Mutating a nanobody against a DUF493 domain protein

The chemical problem at this site is to satisfy greasy and polar groups with a single binding surface. The target, a DUF493 domain-containing protein from an unclassified member of Candidatus Omnitrophota, presents hydrophobic side chains on its strands, a helix of mixed character, and a loop rich in serine, asparagine and lysine. The binder is a 122-residue nanobody (VHH).

Target sequence: MSERLPSVPKLQFPIICHYRIIAVNRNEISVDIESVLKKFEVKTKLQDGNKSNKSNYLSFGVDINVKSKEEMCKVNSDLLNVEGVKMVL

Starting nanobody: QVQLQESGGGLVQAGGSLRLSCAASGTISNILQMGWYRQAPGKEREFVATIPISGITNYADSVKGRFTISRDNAKNTVYLQMNSLKPEDTAVYYCAVFKEDDDDPDDYLDYWGQGTQVTVSS

Residues are numbered sequentially along each chain, without an antibody numbering scheme. Every structure and outcome here comes from computation, and none from an experiment. Each step mutates the template, meaning the best design so far, and is compared with it.

Step 1. Under L32F, the predicted affinity of the binder moves sharply downward. In the template, L32 of CDR1 rests against target M87, on a strand. With phenylalanine, the complex cannot be modelled reliably, so there are no new contacts to read. Both side chains are hydrophobic, which suggests that the rigid ring has the wrong size or shape for this spot. L32 stays.

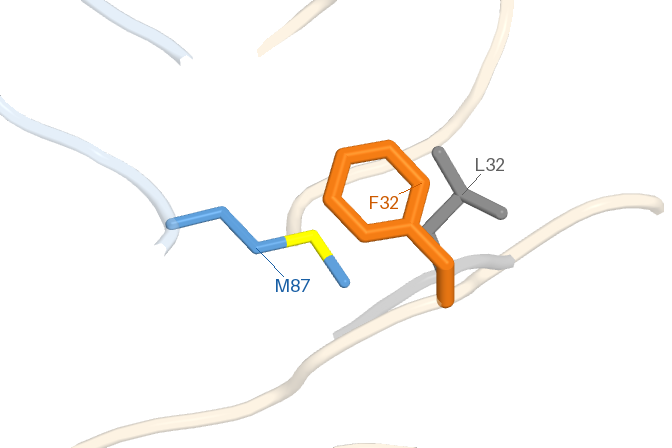
L32F beside target M87, with the old side chain in gray, the new one in orange and the target in blue. In every panel, a dashed line is a polar contact in that particular model; the text counts only contacts that most of the models share.

Step 2. After S54G/N58Q/D107E/L109I, predicted binding deteriorates, and the binder's placement becomes uncertain. In CDR2 of the template, S54 has no steady partner, while N58 hydrogen-bonds to target N76 and packs against N76 and L80 on the helix. In CDR3, D107 bonds to the backbone of target N56, and L109 only grazes target Y57. Lengthening N58 and D107 could push their polar groups out of position, but no single mutation can be blamed. The set is dropped.

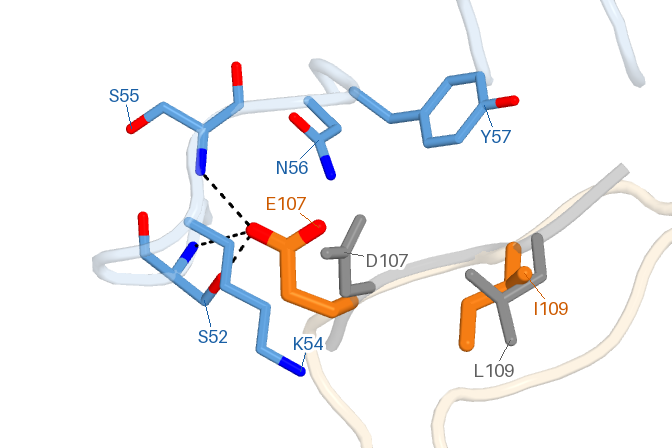
D107E and L109I near target S52, K54, S55, N56 and Y57.

Step 3. Introduce D106G and the predicted result is an improvement in binding. This CDR3 aspartate only brushes target N50 and S55, and the glycine only brushes target S52. The gain appears next door, where binder D107 picks up a hydrogen bond to the backbone of target S55. Glycine may let CDR3 bend closer to the target loop, and it also removes a charge from a very acidic stretch. D106G enters the template.

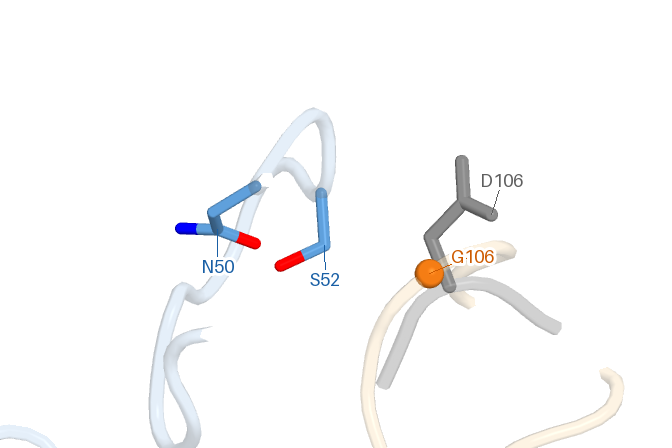
D106G near target N50 and S52.

Step 4. D104I renders the binder less potent in the prediction. D104, in CDR3, lies against target S52, N53 and K54 and hydrogen-bonds to the backbone of the last two. Isoleucine keeps no steady contact. A carboxylate can accept hydrogen bonds from a loop's backbone amides, and a hydrocarbon side chain cannot, which probably explains the loss. D104 is retained.

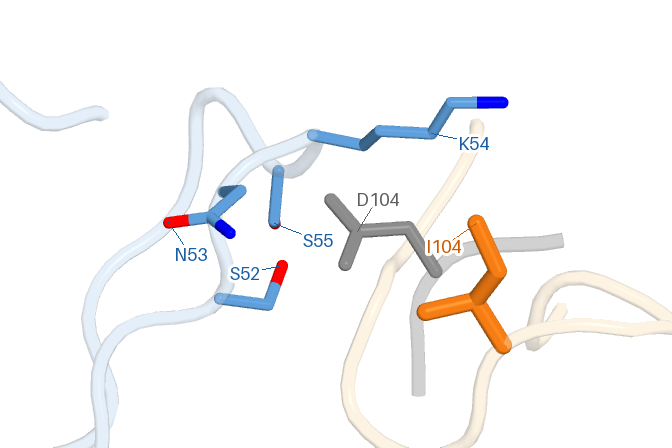
D104I beside target S52, N53, K54 and S55.

Step 5. Swapping in P52L is expected to leave the nanobody a stronger binder. The CDR2 proline makes no lasting contact, whereas leucine reaches L89, the target's final residue. Binder Y108 also regains the packing against target M87 that it has in the starting design. The longer side chain appears to extend the hydrophobic contact along this strand. P52L is carried forward.

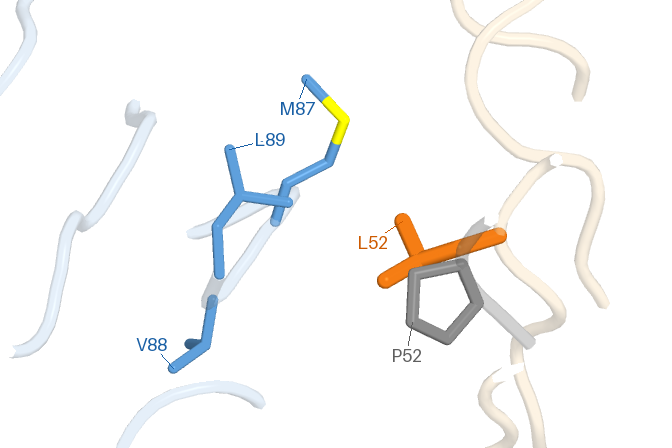
P52L beside target M87, V88 and L89.

Step 6. Under Q33S/Y108F/L109Y/D110E, computed affinity falls steeply and the binder shifts on the target. In CDR1, Q33 hydrogen-bonds to the backbone of target K86 and packs against M87; the shorter serine loses the bond and hardly reaches M87. In CDR3, F108 still meets target I22 and Y57 but trades M87 for S59, and Y109 has no steady contact. E110 keeps the hydrogen bond to target Y57 and adds a salt bridge to K86.

At the helix, binder F47 leaves target L80, and binder D61 loses its links to target K74 and S77. The new salt bridge evidently cannot offset these losses, though their cause is not isolated. The template is unchanged.

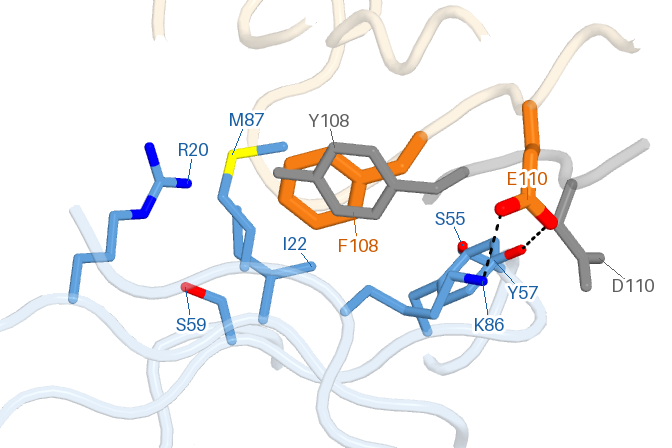
Y108F and D110E among target residues including I22, Y57, S59, K86 and M87.

Step 7. After I56G, predicted binding deteriorates badly. Neither residue makes steady contact from this CDR2 position, yet binder L52 comes off target L89, and binder D104 loses its packing on target S52 and its bond to the N53 backbone. The effect seems indirect: isoleucine may support the shape of CDR2, which glycine would loosen. I56 stays.

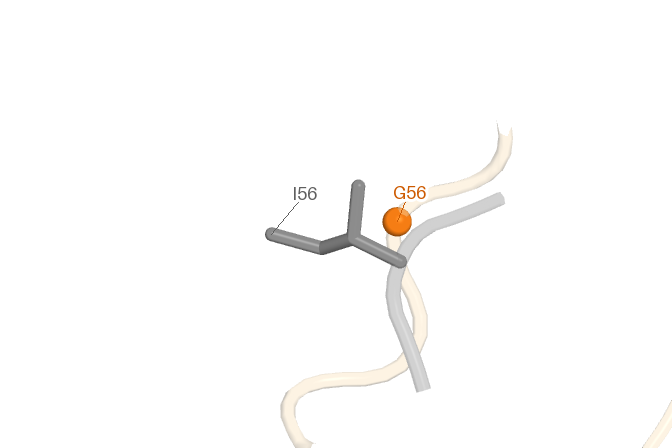
I56G, with no target residue close enough to be drawn.

Step 8. Introduce Y59R and the prediction is a large decline in binding. Y59, in CDR2, just skims target S77, and arginine finds no steady partner. So small a change in contacts does not explain the result. The mutation is discarded.

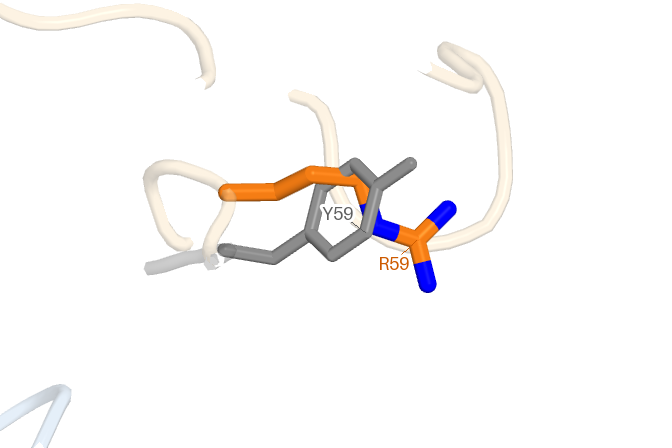
Y59R, with no target residue near enough to show.

Step 9. I56L/F98L/D107E/L109E renders the binder much less potent in the model, with no dependable placement on the target. In the template, I56 makes no steady contact, F98 of CDR3 leans on target K86, and L109 skims Y57. Binder D107 hydrogen-bonds to target S52 and N56 and to the backbone from S55 through Y57. Such a close network may not tolerate the extra methylene of glutamate. D107E is shared with step 2, which makes it a suspect, but both times it has company. None of these mutations is kept.

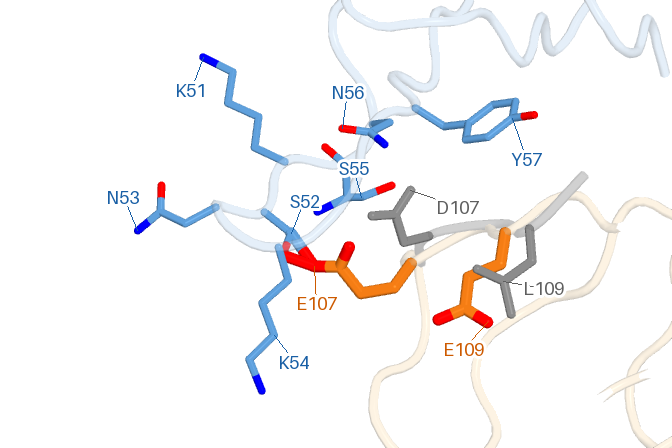
D107E and L109E beside the target segment from K51 to Y57.

Step 10. Swapping in I28T/S54N/F98L/D110E gives a binder predicted to be stronger. Positions 28 in CDR1 and 54 in CDR2 have no steady contacts before or after. Where F98 meets target K86, L98 packs against Y57 and M87, a natural setting for leucine. E110 gives up the aspartate's hydrogen bond to target Y57, and instead packs against K86 and forms a salt bridge with it. Binder D104 gains a hydrogen bond to target S52, while D107 loses one to N56.

The changes at 98 and 110 look complementary, but credit belongs to the set. F98L and D110E also appear in the rejected steps 9 and 6, a reminder that a group's outcome is no verdict on each member. All four mutations enter the template.

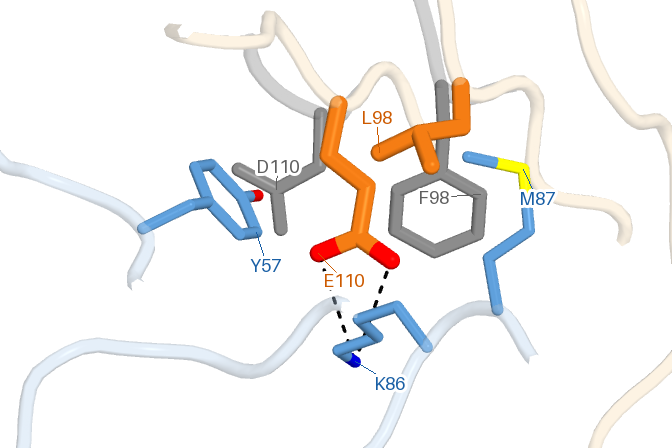
F98L and D110E beside target Y57, K86 and M87.

Step 11. Under D107Y, modelled affinity moves far downward, and no reliable arrangement of the complex emerges. The aspartate nestles against target S52, S55 and N56, bonding to S52 and to the backbone of S55, N56 and Y57. A bulky, neutral tyrosine is unlikely to fit there or to replace the carboxylate. This time the position is tested alone, and D107 stays.

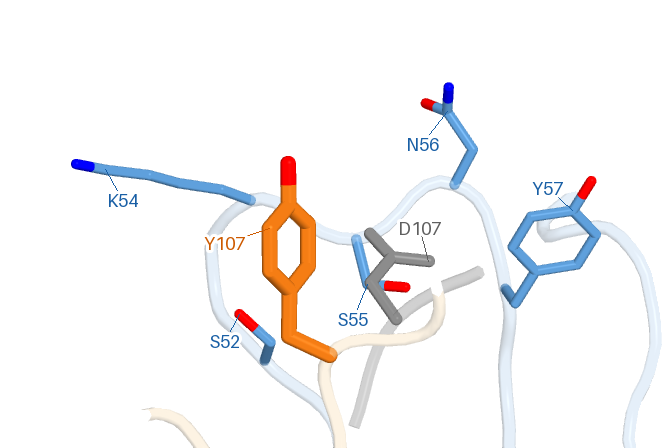
D107Y beside target S52, K54, S55, N56 and Y57.

Step 12. After G106T, computed binding deteriorates markedly. The glycine grazes target S52 and the threonine grazes N50, so little changes directly. However, binder D101 loses its salt bridge to target K54, and binder D104 loses its hydrogen bond and packing with S52. Since glycine outperforms both aspartate and threonine, CDR3 probably needs the room or backbone freedom it provides. G106 is retained.

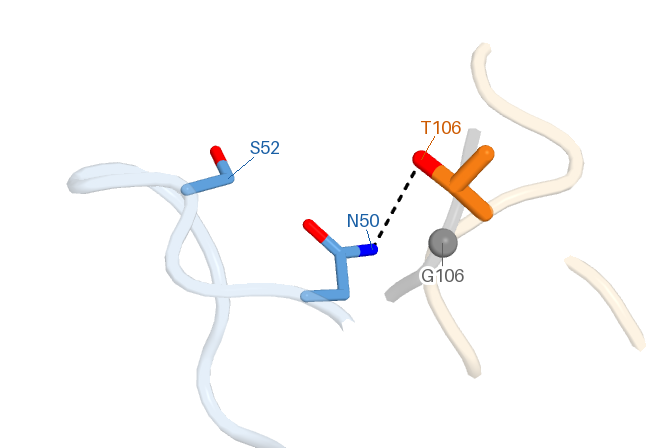
G106T near target N50 and S52.

Step 13. Introduce I53W and predicted binding improves. The CDR2 isoleucine has no steady contact, but tryptophan reaches target L89, joining binder L52 there. The broad indole ring plausibly covers hydrophobic surface that the shorter residue leaves exposed. I53W is carried forward.

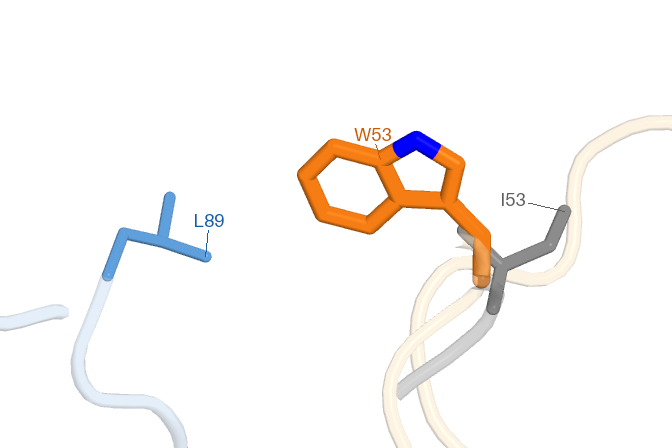
I53W beside target L89.

Step 14. D103E renders the binder neither clearly more nor less potent in the prediction. Neither acid makes steady contact from this CDR3 position. The charge is conserved, and the extra length apparently has nothing to reach or disturb. The template keeps D103.

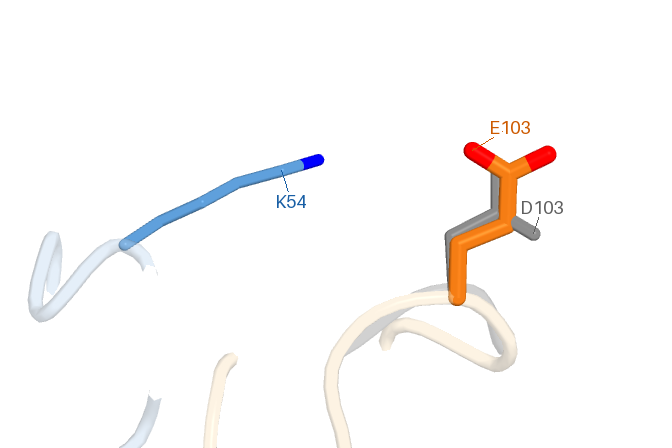
D103E near target K54.

Step 15. Swapping in Y108V is expected to leave a far weaker binder. Like tyrosine, valine packs against target I22 and Y57, but it does so in a shifted complex, with its backbone bonding to target S55 and N56. Binder E100 and D104 gain salt bridges to target R20 and K54, respectively, and D107 bonds to the target's K51 backbone. Meanwhile, binder Q33 loses target K86, F47 loses L80, and L52 loses L89. The large ring may set the angle at which the nanobody sits, and the new polar contacts do not seem to compensate. Y108 stays.

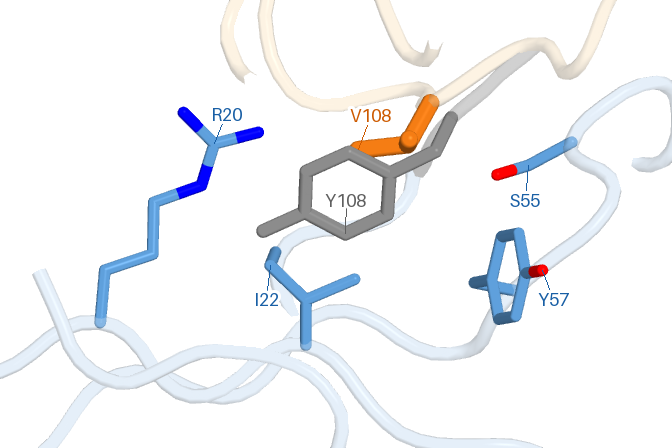
Y108V with target R20, I22, S55 and Y57, the old binder laid onto the new pose.

Step 16. Under T28I/W53I/N54D/Y108F, predicted affinity drops substantially and the binder moves on the target. Position 28 remains without a partner, D54 only brushes target L5, and F108 preserves the packing on target I22 and Y57. I53 gives up the contact with target L89, and binder D104 loses its hold on target S52 and the N53 backbone. Reversing step 13 likely contributes, but the cost of removing the tyrosine hydroxyl cannot be separated out. The set is dropped.

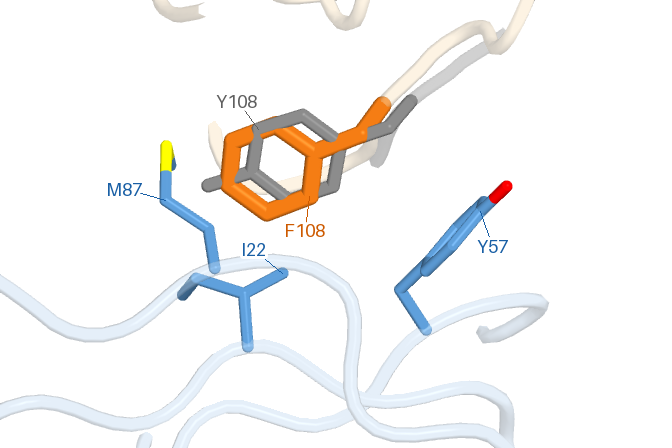
Y108F beside target I22, Y57 and M87.

Step 17. After I56G, now on the updated template, modelled binding again deteriorates sharply. The position still makes no steady contact, yet binder D101 loses its salt bridge to target K54, and D104 loses its bond and packing with target S52. The echo of step 7 supports an indirect, structural role for I56, which stays.

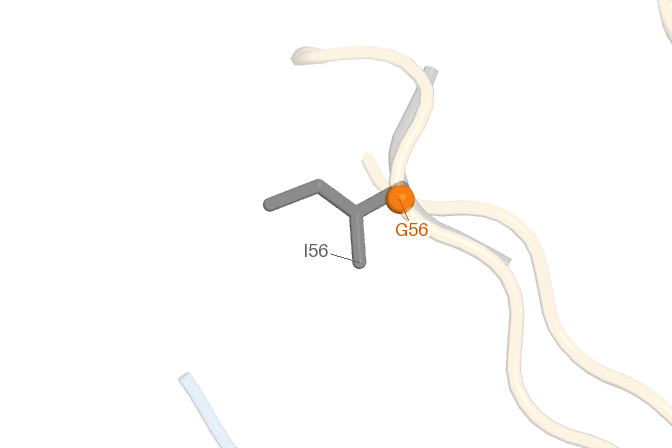
I56G, with no target residue within drawing range.

The best design is the template from step 13, carrying I28T/P52L/I53W/S54N/F98L/D106G/D110E. It is predicted to bind far better than the starting nanobody, and its interface is modelled with confidence.

Final nanobody: QVQLQESGGGLVQAGGSLRLSCAASGTTSNILQMGWYRQAPGKEREFVATILWNGITNYADSVKGRFTISRDNAKNTVYLQMNSLKPEDTAVYYCAVLKEDDDDPGDYLEYWGQGTQVTVSS

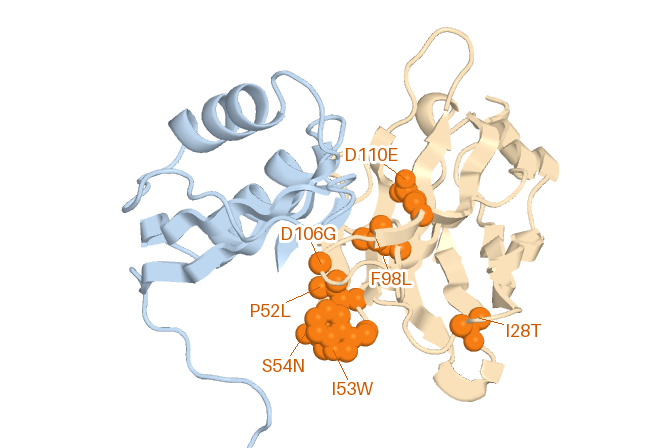
The whole final complex, with the target in pale blue, the binder in pale orange and side chains that differ from the start as orange spheres.

On the target's strands, the predictions favor well-fitted hydrophobic cover: binder leucines at 32, 52 and 98 around target M87, L52 and W53 on target L89, and Y108 against target I22 and Y57. At target K86, the best design uses Q33 for the backbone and E110 for the charge. On the helix, it uses F47 against target L80, N58 against N76, and D61 against K74 and S77, though these choices are not tested singly.

On the target loop from S52 to N56, the predictions favor small hydrogen-bond acceptors, namely binder D104 and D107, with glycine at 106 and D101 paired with target K54. They argue against hydrophobic or bulky replacements for D104 and D107, phenylalanine at 32 and valine at 108. They also favor keeping binder I56 and Y59, where glycine and arginine, respectively, are costly even though these positions make little or no contact with the target.